Designing an antibody against a bacterial response regulator

The target is a response regulator transcription factor from Alphaproteobacteria, or possibly one domain of it.

Target sequence: MKQTATRNGNRILIVDDDDDFRQILSQQMQLHEGFVATQVATAADALRESRNNSYDFIILDVGLPDMDGREACRVMRRNGVTTPIIMLTGADTEVDTILGLDSGANDYVTKPFRIEVLLARIRALDH

The binder is an antibody Fv, starting from: VH: QVQLQQSAAELARPGASVKMSCKASGYTFTDHRMHWVKQRPGQGLEWIGYIRPGSGFTEYNQNFKDKTTLTADKSSSTAYMQLNSLTSEDSAVYYCARLDGNSGLDYWGQGTLVTVSA VL: DIVLTQSPASLAVSLGQRATISCRASESLDQYIYVVLNWFQQTPGQPPKLLIYGTSNLASGVPARFSGSGSGTDFSLNIHPMEEDDTAMYFCQQYWNKLSTFGGGTKLEIK

The site is mostly loops. It includes acidic Asp17, Asp18 and Asp20, the stretches from Val62 to Asp68 and Thr110 to Arg114, Gly90 and Ala91, and the hydrophobic helix residues Phe21, Ile24 and Ile115. Antibody residues carry H: or L: for the heavy or light chain, each numbered sequentially; target residues have no prefix. Every structure here, and every gain, loss or tie, is a computational estimate rather than a measurement.

1. H:Phe57 in CDR-H2 rests on Val62, Gly63 and Asp68, while L:Lys98 in CDR-L3 forms salt bridges with Asp16, Asp17 and Asp61 but lies near Lys111. Would H:F57Y with L:K98Y likely compromise the binder's hold? Unlikely; the predicted hold tightens, and this becomes the current lead. H:Tyr57 keeps Val62 and Gly63. L:Tyr98 hydrogen-bonds to Asp61 and the Gly63 and Leu88 backbones, and packs against Thr89, Gly90 and Lys111. Relief of repulsion from Lys111 may help, though neither substitution is tested alone.

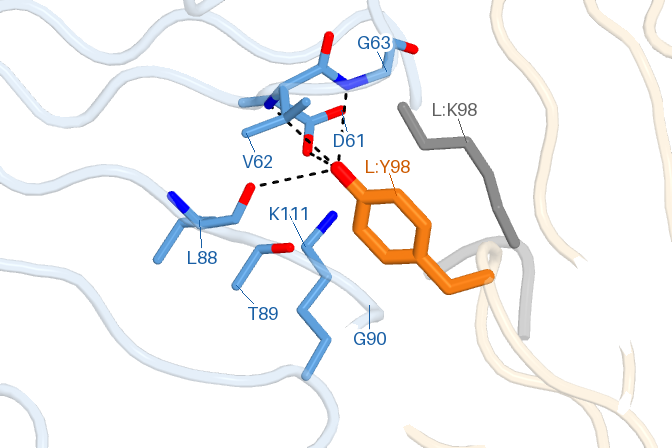
L:K98Y near Asp61, Gly90 and Lys111, with the old side chain gray, the new one orange and target residues blue. The close-ups each come from a single predicted structure, whose polar contacts are dashed; the text counts only contacts that most of the models share.

2. H:Arg33 in CDR-H1 forms a salt bridge with Asp17, and L:Tyr34 in CDR-L1 lies against Asp20, Phe21 and Ile24. How do H:R33K and L:Y34K change affinity? They probably raise it, and both are carried forward. H:Lys33 has no stable contact, but L:Lys34 pairs with Asp18 while touching Asp20 and Phe21. Lysine plausibly suits this border between acidic and hydrophobic surface, having both a charged tip and a nonpolar stem.

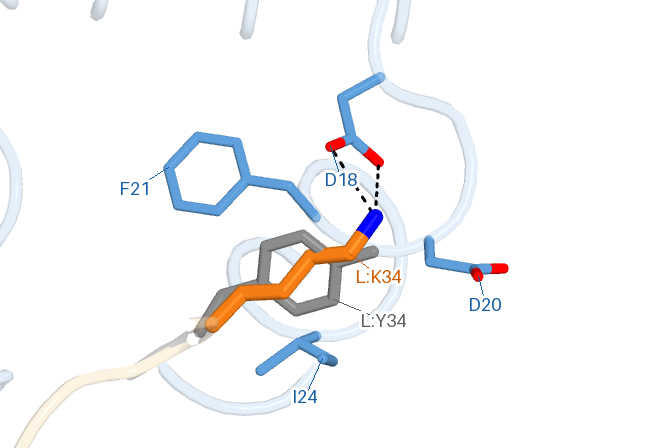
L:Y34K beside Asp18, Asp20, Phe21 and Ile24.

3. H:Ser55 in CDR-H2 hydrogen-bonds to the Leu64 and Pro65 backbones and touches Asp66 and Met67; L:Tyr32 in CDR-L1 covers Pro112, Phe113 and Arg114. Does the variant with H:S55D and L:Y32D gain or lose affinity? It is predicted to lose a great deal, and the lead stands. No reliable complex emerges, so explanations are tentative: one aspartate may be repelled by Asp66, while the other removes a broad packing surface.

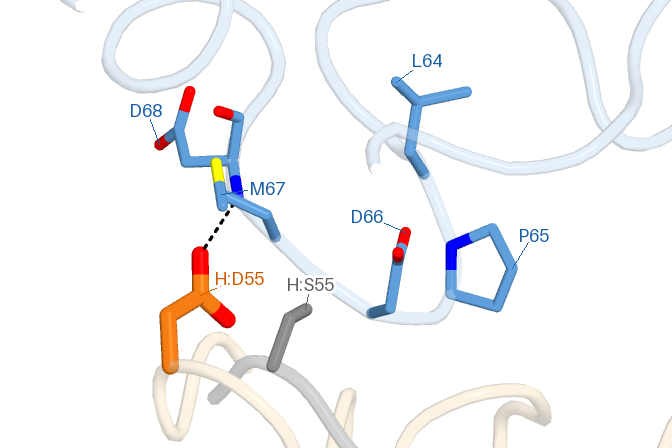
H:S55D beside the loop from Leu64 to Asp68.

4. L:Ile33 in CDR-L1 nestles among Phe21, Ile24, Phe113 and Ile115, with a backbone hydrogen bond to Phe113. Can L:I33Y be regarded as beneficial for engagement? No, it is predicted to be highly detrimental and is dropped. Tyrosine retains only Phe21 and Ile24, and the backbone bond is gone. Its long ring and polar tip probably fit this hydrophobic patch poorly.

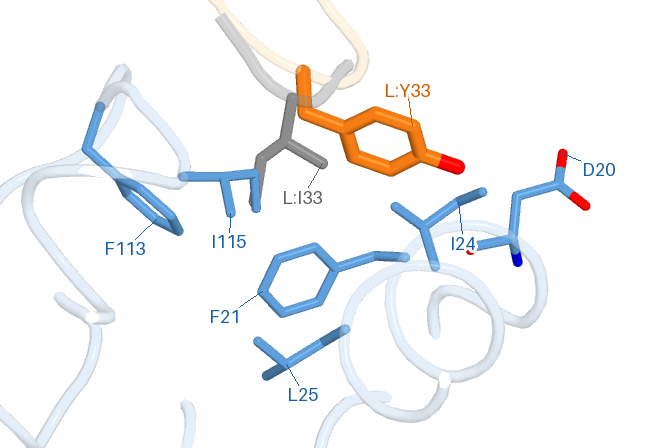
L:I33Y among Phe21, Ile24, Phe113 and Ile115.

5. H:Ser55 bonds to the Leu64 and Pro65 backbones, and L:Trp96 in CDR-L3 touches Phe21 and Lys111 through Phe113. Does binding rise after H:S55I with L:W96I? No, predicted binding stays about flat, so the lead is unchanged. H:Ile55 gives up both hydrogen bonds but lies against Pro65, Asp66 and Met67, while L:Ile96 reaches only Pro112. Neither the serine's bonds nor the tryptophan's bulk appears essential, although opposing effects could cancel.

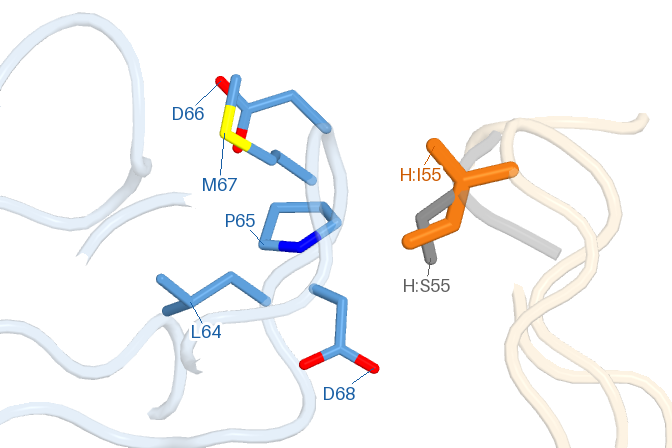
H:S55I next to Leu64, Pro65, Asp66 and Met67.

6. H:Arg52 in CDR-H2 forms a salt bridge with Asp17, hydrogen-bonds to the Gly63 backbone and lies along Gly63 to Pro65. Would H:R52Y likely weaken the hold? Unlikely; the modelled hold strengthens, giving a new lead. Tyrosine hydrogen-bonds to Asp17 and packs against it as well as Gly63, Leu64 and Pro65. A rigid ring may fit this loop better than flexible arginine, while the hydroxyl still offers the aspartate a partner.

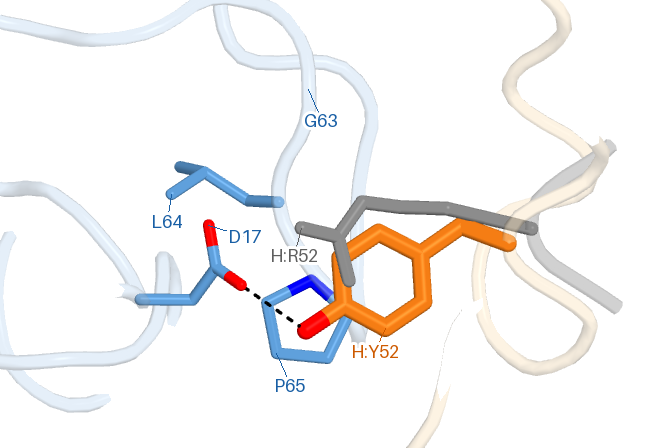
H:R52Y with Asp17, Gly63, Leu64 and Pro65.

7. In the current lead, L:Trp96 only grazes Lys111 and Pro112, and L:Tyr98 rests on Thr89, Gly90 and Lys111. What do L:W96P and L:Y98L do to affinity? They probably raise it, and both join the lead. L:Pro96 just brushes Pro112, L:Leu98 settles against Gly90, Ala91 and Thr110, and H:Glu59 now reaches Gly90. Leucine may match these small residues better, and proline may stiffen CDR-L3, but their contributions cannot be separated.

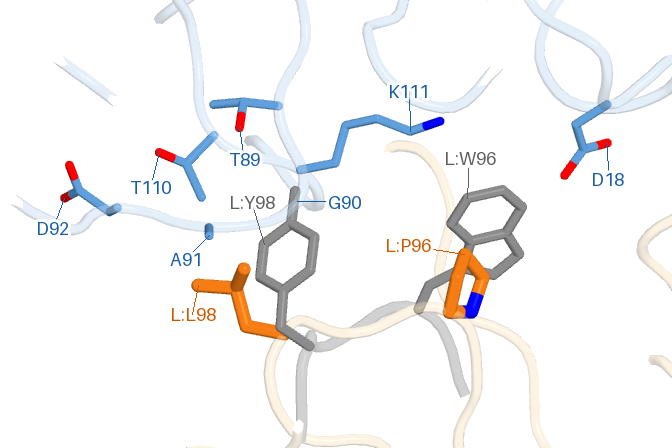
L:Y98L and L:W96P near Gly90, Ala91, Thr110 and Lys111.

8. H:Ser55 sits against Leu64 through Met67, and L:Leu98 against Gly90, Ala91 and Thr110. Is affinity gained or lost with H:S55R and L:L98M? It is lost, by a wide predicted margin, and the pair is discarded. The variant has no dependable placement on the target. Arginine may be too long for this spot despite nearby Asp66, or methionine may fit less snugly than leucine.

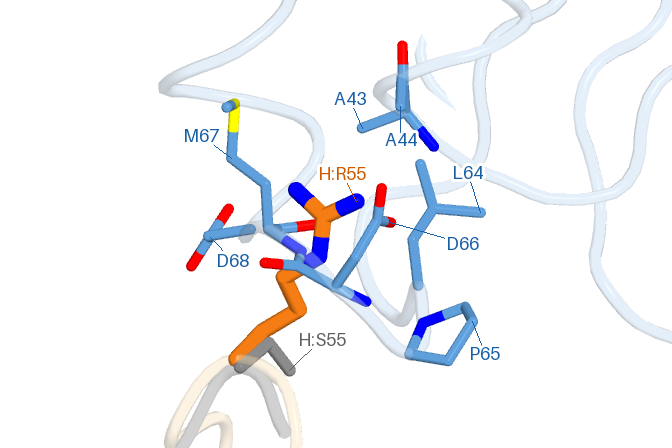
H:S55R laid onto the earlier design's pose, near Leu64 through Asp68.

9. L:Ile33 contacts Phe21, Ile24 and Ile115 and bonds to the Phe113 backbone. Can L:I33K be counted as helpful? No, the prediction is sharply worse, with no trustworthy binding arrangement, and isoleucine stays. Burying a charge among hydrophobic side chains is the likely cost. Unlike neighboring L:Lys34, this lysine would have no evident acidic partner.

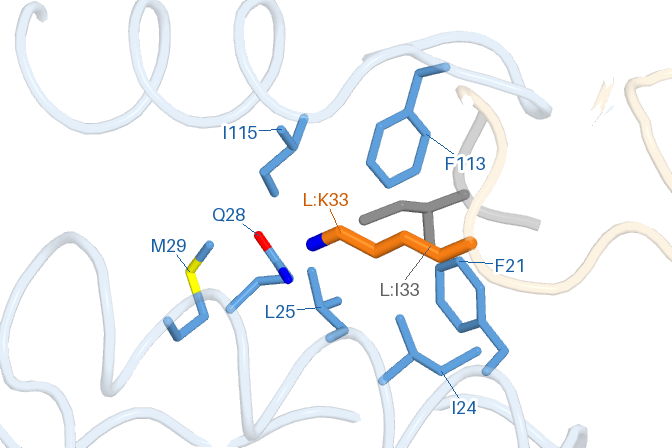
L:I33K laid onto the earlier design's pose, among Phe21, Ile24, Phe113 and Ile115.

10. L:Asn97 in CDR-L3 touches Pro112, and L:Leu98 meets Gly90, Ala91 and Thr110. Does binding increase after L:N97I with L:L98V? No, computed binding is about level, and the lead is retained. L:Ile97 makes no lasting contact, and the shorter L:Val98 keeps Gly90 and Ala91 but misses Thr110. The two lost contacts seem to matter little.

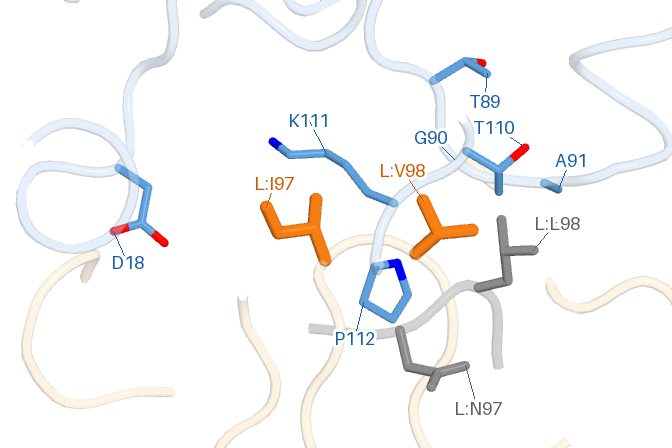
L:L98V and L:N97I near Gly90, Ala91, Thr110 and Pro112.

11. H:Lys33 makes only glancing contact with Asp17, while L:Ile33 sits against Phe21, Ile24 and Ile115. Would H:K33S with L:I33A likely loosen the hold? Yes, severely in the prediction, and neither is kept. The variant cannot be placed with confidence. Alanine probably leaves the hydrophobic patch underfilled, though losing a positive charge near Asp17 could also contribute.

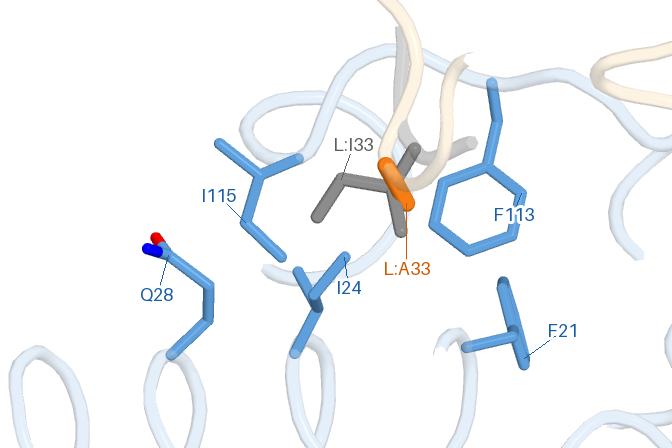
L:I33A laid onto the earlier design's pose, facing Phe21, Ile24 and Ile115.

12. L:Tyr32 spans Pro112 to Arg114, beside L:Ile33 on Phe21, Ile24 and Ile115. How do L:Y32F and L:I33F affect affinity? They probably lower it greatly, leaving the lead in place. L:Phe32 loses Arg114. L:Phe33 keeps Phe21, Ile24 and the backbone bond, and adds packing against Leu25 and Phe113, but loses Ile115. The contacts do not readily explain so large a fall; the missing hydroxyl or the bulkier shape at L:33 could be responsible.

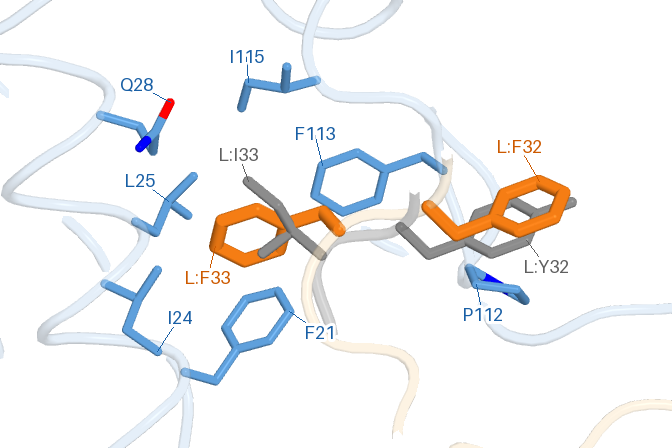
L:I33F and L:Y32F near Phe21, Ile24, Pro112, Phe113 and Ile115.

13. H:Gly54 in CDR-H2 lightly touches Pro65 and Asp66, and H:Tyr57 lies over Val62 and Gly63. Does the variant with H:G54E and H:Y57G gain or lose affinity? It is expected to lose heavily and is set aside. No convincing complex is found. Glutamate may crowd the loop and repel Asp66, while glycine removes the ring covering Val62; either could account for the result.

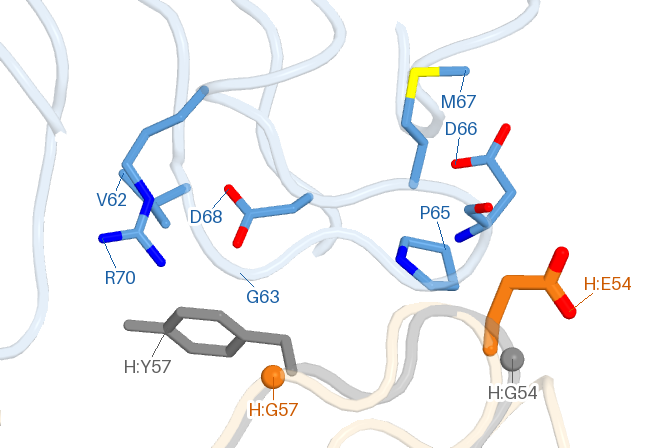
H:Y57G and H:G54E laid onto the earlier design's pose, near Val62, Gly63, Pro65 and Asp66.

14. L:Tyr32 rests on Pro112, Phe113 and Arg114, and L:Asn97 also meets Pro112. Can L:Y32D with L:N97W be considered beneficial? No, the pair is predicted to be very harmful and is not adopted. Its position on the target is uncertain. Sharing L:Y32D with step 3 suggests that possible attraction to Arg114 cannot replace the ring's packing, although the bulky tryptophan may also interfere.

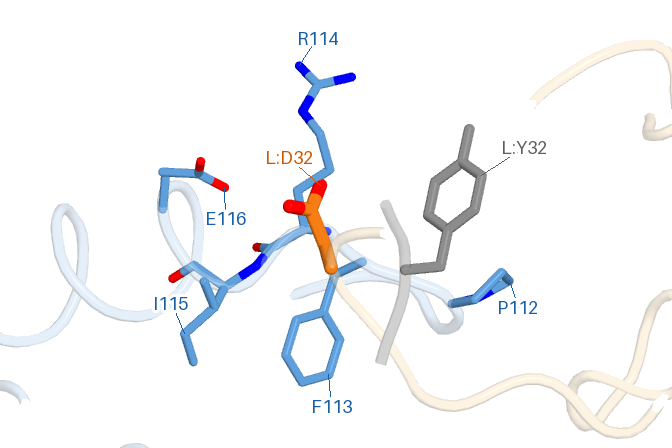
L:Y32D laid onto the earlier design's pose, beside Pro112, Phe113 and Arg114.

15. H:Tyr57 covers Val62 and Gly63. Does binding rise after H:Y57W? No, predicted binding falls, and tyrosine remains. Tryptophan keeps both contacts and extends to Asp68 and Arg70, so the loss is not obvious from the contacts. Perhaps covering those charged residues displaces their water without adequate compensation.

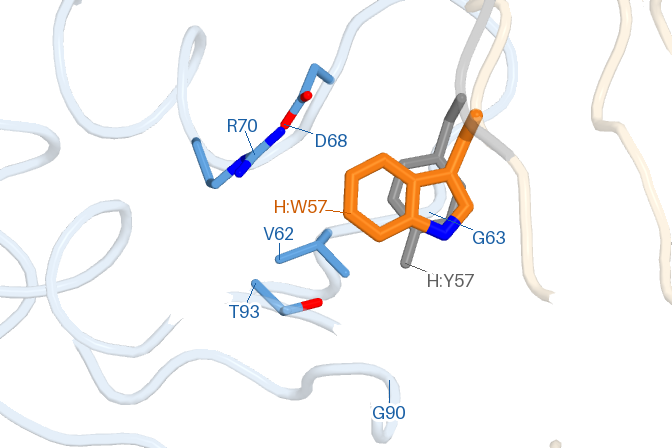
H:Y57W with Val62, Gly63, Asp68 and Arg70.

16. H:Glu59 in CDR-H2 touches Gly90, and L:Tyr32 lies along Pro112 to Arg114. Would H:E59Y with L:Y32I likely compromise the hold? Yes, the modelled hold weakens greatly, and the lead stands. H:Tyr59 hydrogen-bonds to the Gly90 backbone and reaches Ala91, and H:Tyr57 gains a hydrogen bond to Glu94. L:Ile32, however, loses Arg114, as phenylalanine did in step 12. That recurring loss may outweigh the new contacts, though this step does not isolate it.

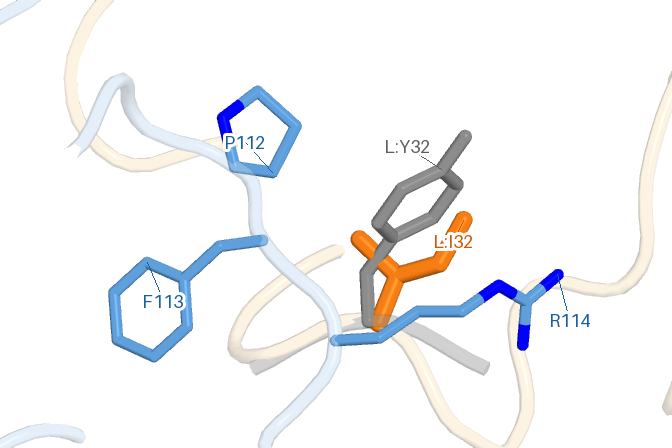
L:Y32I beside Pro112, Phe113 and Arg114.

The best design overall comes from step 7 and is predicted to bind far better than the start, with a confidently modelled interface. Its net substitutions are H:R33K, H:R52Y, H:F57Y, L:Y34K, L:W96P and L:K98L.

Final sequence: VH: QVQLQQSAAELARPGASVKMSCKASGYTFTDHKMHWVKQRPGQGLEWIGYIYPGSGYTEYNQNFKDKTTLTADKSSSTAYMQLNSLTSEDSAVYYCARLDGNSGLDYWGQGTLVTVSA VL: DIVLTQSPASLAVSLGQRATISCRASESLDQYIKVVLNWFQQTPGQPPKLLIYGTSNLASGVPARFSGSGSGTDFSLNIHPMEEDDTAMYFCQQYPNLLSTFGGGTKLEIK

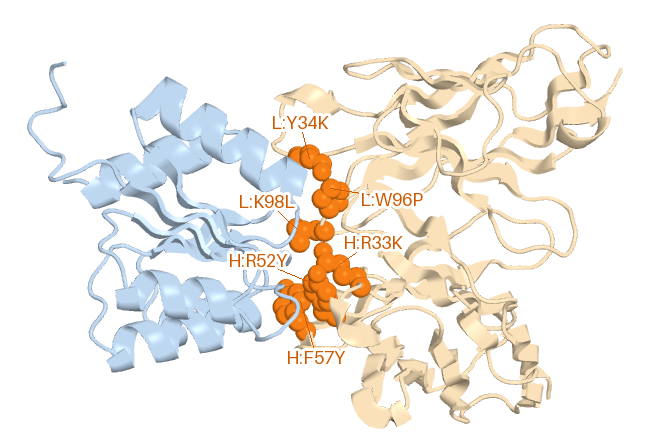
The whole final complex, with the target pale blue, the binder pale orange and side chains that differ from the start as orange spheres.

In CDR-L1, the predictions favor isoleucine at L:33, a medium-sized, branched hydrophobic side chain for Phe21, Ile24 and Ile115. Tyrosine and lysine each fare much worse there alone, as do alanine and phenylalanine in pairs. They also favor tyrosine at L:32, along Pro112 to Arg114, though its replacements are all tested alongside other changes. L:Gln31 adds a hydrogen bond to Arg114, and L:Lys34 forms salt bridges with both Asp18 and Asp20 in the final model.

In the heavy chain, the predictions favor tyrosine at H:52, hydrogen-bonding to Asp17 while packing along Gly63 to Pro65, and tyrosine over tryptophan at H:57. H:Asn102 supplies another hydrogen bond to Asp17. An uncharged residue such as serine or isoleucine appears to suit H:55. In CDR-L3, a compact hydrophobic residue such as leucine or valine suits L:98 against Gly90 and Ala91, and L:96 needs no large ring.

The predictions argue against charge, aromatic bulk or a very small side chain at L:33, against giving up L:Tyr32 and, more tentatively, against charged residues at H:54 and H:55. Even on this partly acidic site, they favor a close fit over simply adding contacts or preserving every salt bridge.